The target is a bacterial HTH hxlR-type domain-containing protein.

Target sequence: MRRLEGKWKLVILFHLFGGKLLRFSELERAIPAITQKMLIQQLRQMEADGVVRRIVHHQVPPKVEYGLTDWGQALCPALDAILKWADLREEMNNSET

Starting binder sequence: SLTEKIKVKGLEAEVKYENGKFIVTLRHGGEELTFTLPSFIQADLILDAFFLLMLPGDDEALDEYREEKPEMERIFRAAEQ

A model of the two together, with the target as the first chain:
Amino acid sequence: MRRLEGKWKLVILFHLFGGKLLRFSELERAIPAITQKMLIQQLRQMEADGVVRRIVHHQVPPKVEYGLTDWGQALCPALDAILKWADLREEMNNSET
Amino acid sequence: SLTEKIKVKGLEAEVKYENGKFIVTLRHGGEELTFTLPSFIQADLILDAFFLLMLPGDDEALDEYREEKPEMERIFRAAEQ
């Protein structure tokens, strides 16, 4: 599948870990390298895949947030463990240089 | 149950479909991590994370991974149905 889409999906997932709810602008600020168009596209696909949910709060002004679904939350332990593994591998490579 | 593996540059990912769930086992350096996921889409994302994060900048190894994944996807999508 598309290489860039996989990268951005992973980055978005990492920012929503731990049951975080973020607005679109908060995700943009957390991921300065992503374009607005790409973030919209990725969030729509992740919502369609059942990993992300969009939450509309009926207040004035309206607030829209994004978070992980229950299915998306099943990914959190695995991604956290992989990140720790990747950090260890990176440390070992650096000490050998 | 179904079991398929991808091995690239000392990294191994095994996916097993059993009782409506996907069991993903990741192996590196004599260690392993195992996860249970409800869908192939989630297993697929875990595989991508494993290889992308563990092979930073290794385009040849990542291309090898991407060449092997379509067969695994075909098999598990048929079984998940």

All structures and binding outcomes here are computational predictions, and none has been measured.

## Design 1: L37F and R66Y

If L37F and R66Y are introduced into the starting binder, binding is predicted to improve. On strand 4, Leu37 only grazes target Leu75, whereas Phe37 rests against it. On helix 2, Tyr66 keeps Arg66's contact with target Arg3 and also reaches target Arg2. Fuller hydrophobic packing and one less positive charge beside these arginines may both help, but their effects cannot be separated. This becomes the running best.

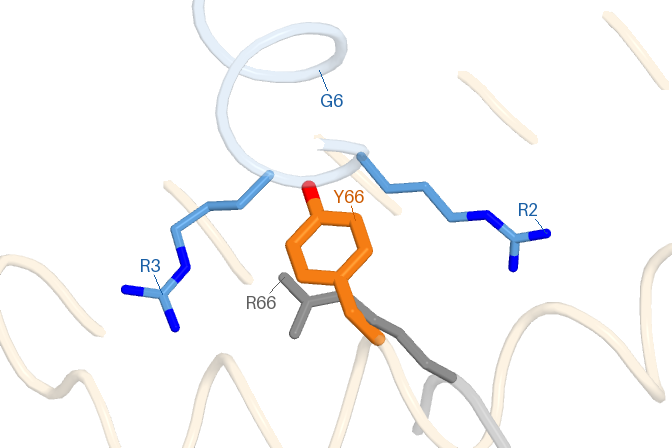
R66Y beside target Arg2, Arg3 and Gly6, with the old side chain gray, the new one orange and target residues blue. Each close-up shows one of several predicted models, with close polar atoms joined by dashes; the discussion ignores those that don't recur across predictions.

## Design 2: I41A and L45I

Edited by I41A and L45I, the binder is expected to bind more strongly. Both positions lie on helix 1. Ala41 still touches target Asp49, placing less hydrophobic bulk beside its charge. Ile45 retains Leu45's contacts with target Val51 and Leu75 but leaves target Lys9. Either mutation might ease the fit of the helix, and both are carried forward.

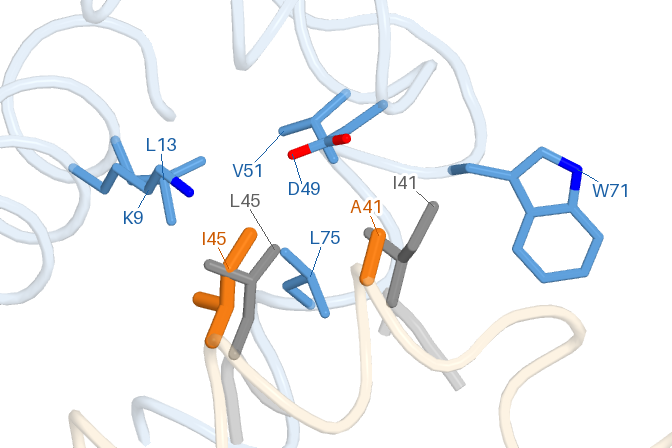
I41A and L45I with target Lys9, Asp49, Val51 and Leu75.

## Design 3: L53G

Versus the running best, the L53G variant is predicted to be the weaker binder. Leu53 on helix 1 nestles against target Ile82 and Leu83, while glycine only brushes target Ala86. Binder Phe50 also loses target Ile82. Removing the side chain probably leaves a hydrophobic gap and may loosen the helix. Leu53 stays.

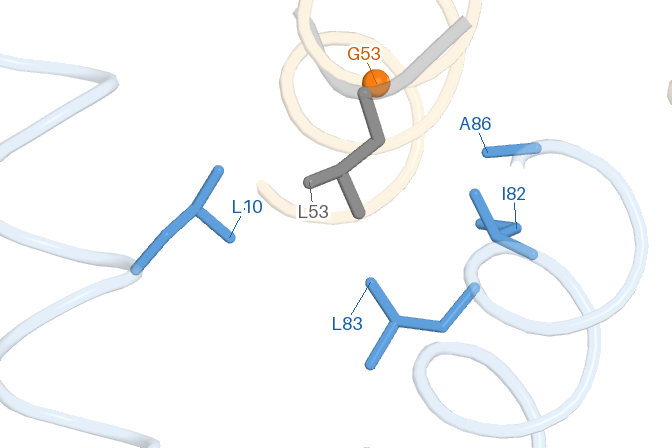
L53G near target Leu10, Ile82, Leu83 and Ala86.

## Design 4: L62Y and E73D

If L62Y and E73D are introduced into helix 2, modelled binding weakens. Tyr62 meets target Arg3 as leucine does, and Asp73 preserves glutamate's salt bridge to target Arg2. Binder Glu31 even adds packing against target Trp85, so the contacts do not explain the decline. Neither mutation is kept.

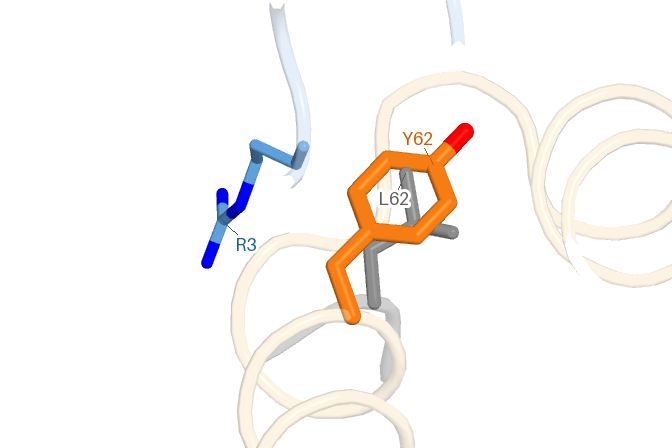
L62Y beside target Arg3.

## Design 5: M54Q and Y66W

With M54Q and Y66W, the binder is predicted to bind less strongly. Met54 on helix 1 lies against target Trp85 and Ala86 and makes a backbone hydrogen bond to target Arg89; the more polar Gln54 retains only Ala86. Trp66 keeps tyrosine's contacts with target Arg2 and Arg3, but binder Asp59 loses its backbone hydrogen bond to that Arg3. Losses at either site could outweigh binder Ile45's new contact with target Leu13. The running best is unchanged.

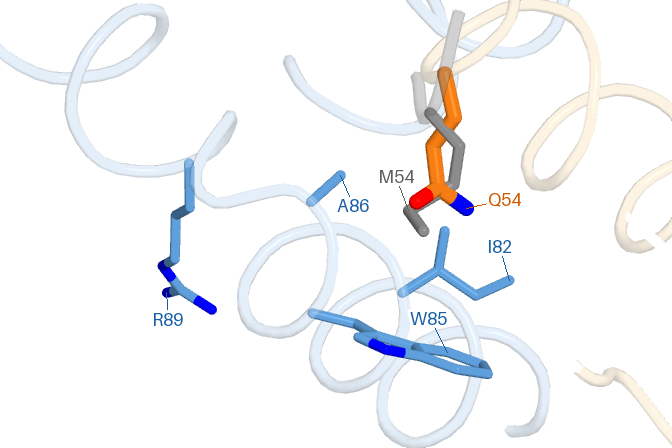
M54Q with target Trp85, Ala86 and Arg89.

## Design 6: M54Y

Against the running best, M54Y is computed to be the weaker binder. Tyr54 still touches target Trp85 and Ala86, trading the hydrogen bond to target Arg89 for one to the Ala86 backbone. Binder Glu31 and Phe35 gain contacts, but binder Leu26 loses target Trp85, and binder Phe50 and Leu53 both lose target Ile82. The bulky ring may disturb packing that flexible methionine allows. Met54 stays.

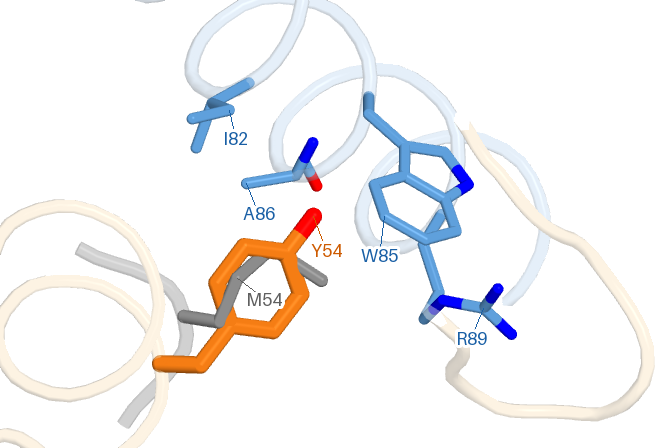
M54Y with target Ile82, Trp85, Ala86 and Arg89.

## Design 7: F35H and D59P

If F35H and D59P are introduced, binding is expected to weaken. On strand 4, His35 keeps phenylalanine's contact with target Ala78 and adds target Pro77, though it brings a more polar ring to a nonpolar patch. On helix 2, Pro59 gives up aspartate's salt bridge and backbone hydrogen bond to target Arg3, hardly reaching it at all. Either mutation could be responsible, and both are dropped.

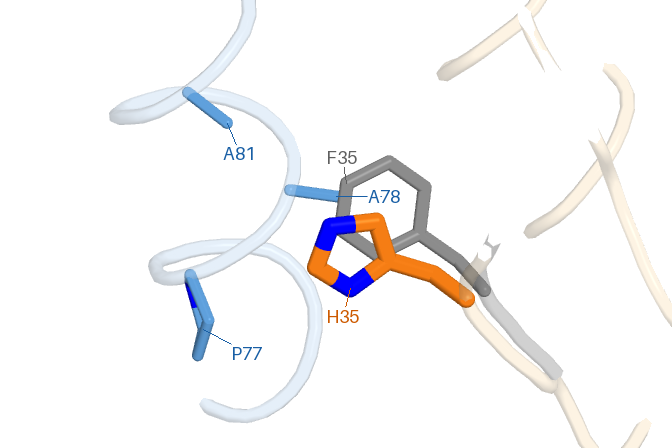
F35H near target Pro77, Ala78 and Ala81.

## Design 8: F37Y

Edited by F37Y, the binder is predicted to hold the target more strongly. Tyrosine sits against target Leu75 just as phenylalanine does, while binder Leu33 loses target Ala81. The hydroxyl may suit a partly exposed site, but no new hydrogen bond to the target appears, and the contacts leave the gain unexplained. Tyr37 joins the running best.

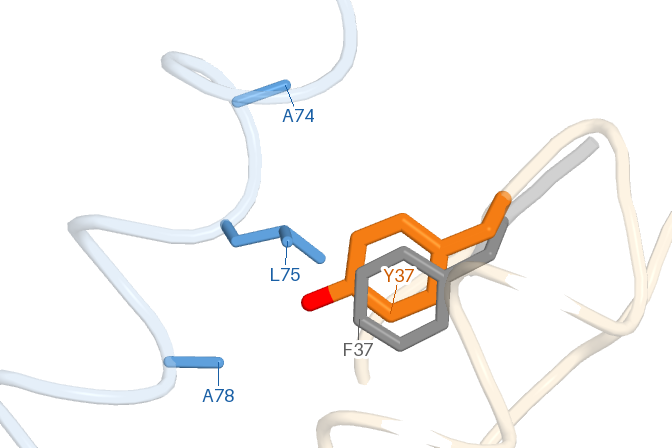
F37Y beside target Ala74, Leu75 and Ala78.

## Design 9: E31Y and Y37V

Versus the running best, the variant with E31Y and Y37V is modelled as the weaker binder. On strand 4, Tyr31 replaces glutamate's hydrogen bond to target Trp85 with packing, and Val37 scarcely reaches target Leu75. Binder His28 and Leu33 gain contacts, but binder Gln42 loses its hydrogen bond to target Trp71, and binder Ile46 loses target Leu79. The result fits a preference for a ring at position 37, though E31Y may contribute. Neither mutation is kept.

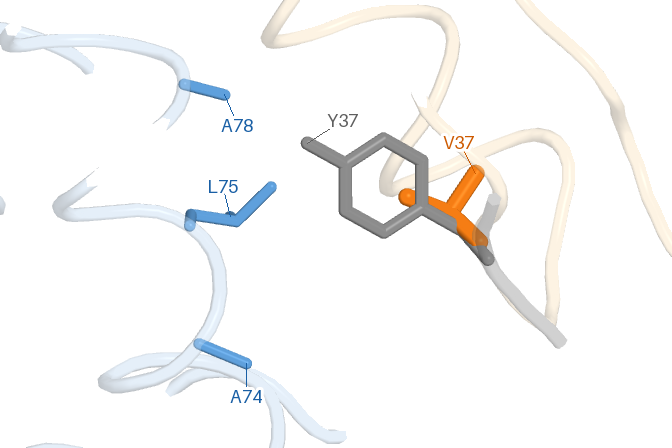
Y37V beside target Ala74, Leu75 and Ala78.

## Design 10: F50K

If F50K is introduced, predicted binding weakens sharply. Phe50 on helix 1 presses against target Ile82 and Trp85. The lysine variant cannot be placed reliably on the target, so its contacts are unknown. Putting a charge into this hydrophobic patch is the likely cost. Phe50 stays.

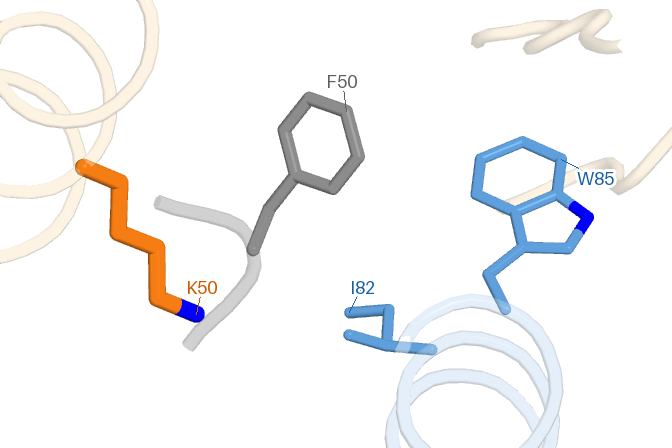
F50K laid onto the earlier design's pose, with target Ile82 and Trp85.

## Design 11: Q42L

With Q42L on helix 1, the binder is expected to bind more strongly. Leucine gives up glutamine's hydrogen bond to the backbone of target Trp71 but stays against target Trp71 and Leu75. Binder Tyr37 now reaches that tryptophan too, and binder Leu52 gains target Leu10. A nonpolar side chain apparently suits this patch well enough to outweigh the lost bond. Leu42 is carried forward.

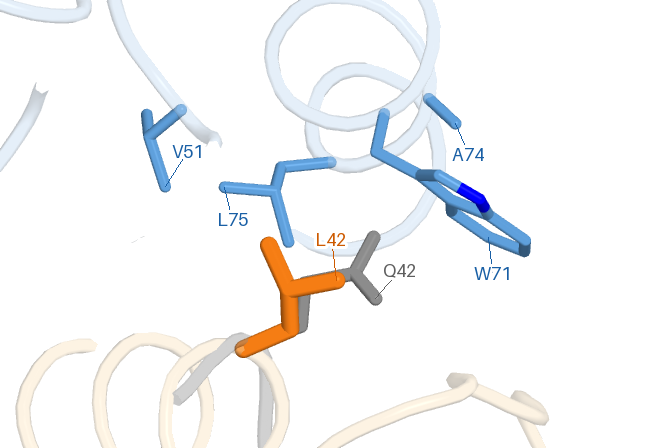
Q42L among target Val51, Trp71, Ala74 and Leu75.

## Design 12: H28M and E32N

Compared with the running best, the variant with H28M and E32N is predicted to be about as good a binder. On strand 3, Met28 keeps histidine's contact with target Trp85 and adds target Arg89. Position 32 on strand 4 only skims that tryptophan in either form. Binder Leu33 regains target Ala81, but target Trp85 loses its contact with binder Leu26 and its hydrogen bond with binder Glu31. Gains and losses may cancel, and the running best stands.

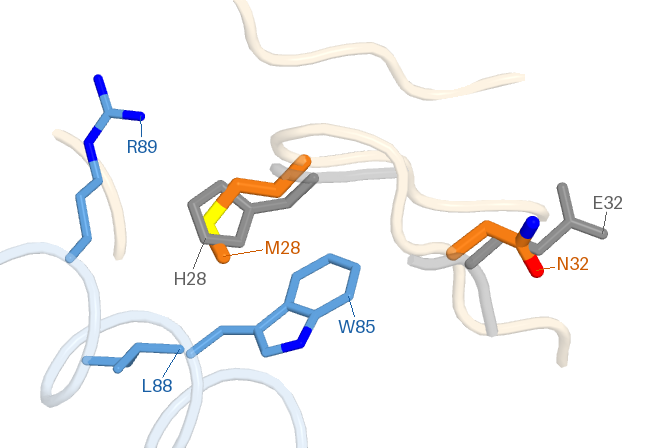
H28M and E32N near target Trp85, Leu88 and Arg89.

## Design 13: L53F

If L53F is introduced, computed binding stays about the same. Phe53 keeps leucine's contacts with target Ile82 and Leu83 and extends to target Leu10 and Phe14, while the binder's strands also gain contacts. However, binder Phe50 loses target Ile82, and binder Leu52 loses target Gly6 and Leu10. The larger ring seems to gain ground at its neighbours' expense. Leu53 stays.

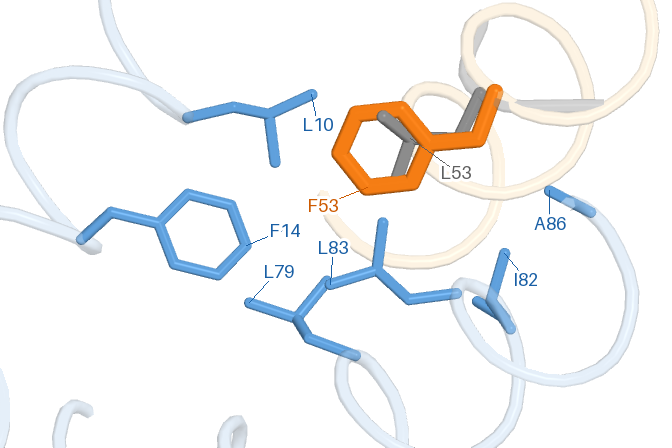
L53F among target Leu10, Phe14, Ile82 and Leu83.

## Design 14: D59N

Edited by D59N, the binder is predicted to bind about as strongly. Asp59's salt bridge and backbone hydrogen bond to target Arg3 give way to a hydrogen bond from asparagine. A neutral polar partner appears sufficient, suggesting that lost charge alone does not explain Design 7. Asp59 is retained.

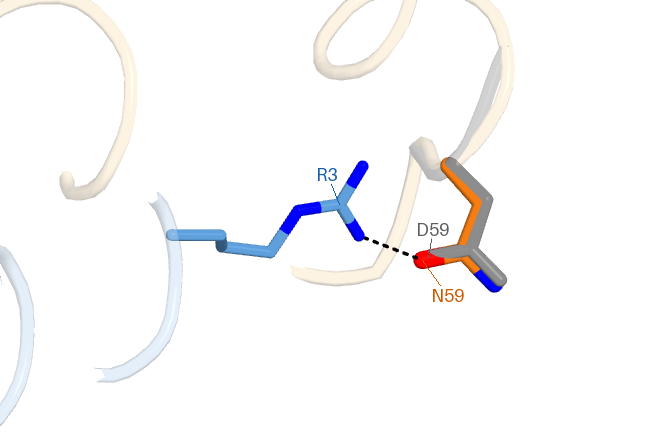
D59N beside target Arg3.

## Design 15: H28E

Versus the running best, H28E is expected to be a roughly equal binder. Glu28 keeps the contact with target Trp85 and adds packing and a salt bridge with target Arg89. Binder Leu33 gains target Ala81, binder Glu31 swaps its hydrogen bond to target Trp85 for packing, and binder Phe50 loses target Ile82. These losses, or the cost of shedding water from the charges, may offset the bridge. His28 stays.

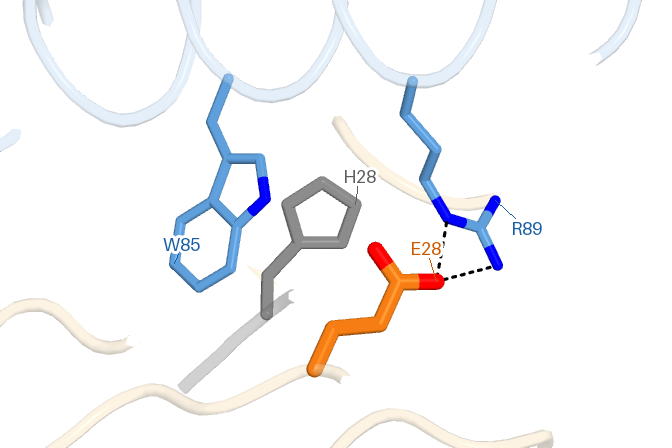
H28E with target Trp85 and Arg89.

## Design 16: F50E

If F50E is introduced, binding is predicted to weaken greatly. The ring that meets target Ile82 and Trp85 is gone, and no trustworthy bound arrangement emerges. Since lysine fares similarly, the problem is probably the exchange of a hydrophobic ring for a charge of either sign. The mutation is dropped.

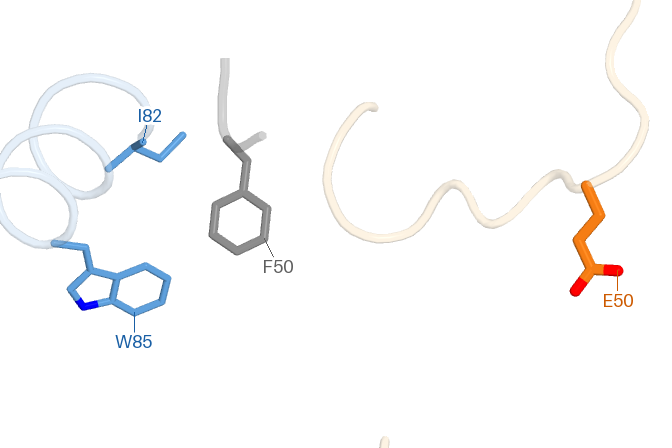
F50E laid onto the earlier design's pose, with target Ile82 and Trp85.

## Overall best

Design 11 is the best overall, carrying L37Y, I41A, Q42L, L45I and R66Y relative to the start. Its interface is modelled with confidence, and its predicted binding is far better than the starting binder's.

Final sequence: SLTEKIKVKGLEAEVKYENGKFIVTLRHGGEELTFTYPSFALADIILDAFFLLMLPGDDEALDEYYEEKPEMERIFRAAEQ

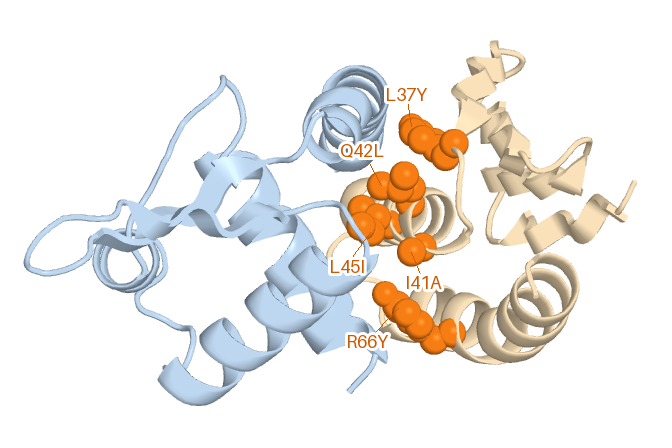
The final complex, with the target pale blue, the binder pale orange and side chains that differ from the start as orange spheres.

## What this target wants

The predictions favor hydrophobic coverage of the target's helical surface from Trp71 to Ala86. Around target Trp71 and Leu75, they prefer an aromatic residue at binder position 37, tyrosine over phenylalanine, and leucine over glutamine at 42. Binder Ala41 and Ile45 are favored as a pair. Along target Ile82 to Ala86, they favor phenylalanine at binder position 50, leucine or phenylalanine at 53, and flexible methionine at 54.

Target Arg2 and Arg3 are met by aromatic and polar groups: binder Tyr66, favored in combination with L37F, binder Glu73, and either aspartate or asparagine at 59. Binder position 28 tolerates varied chemistry.

The predictions argue most strongly against a charge at binder position 50, and also against glycine at 53 and tyrosine at 54. Extra contacts or a new salt bridge need not improve predicted binding, particularly when binder Phe50 loses touch with target Ile82.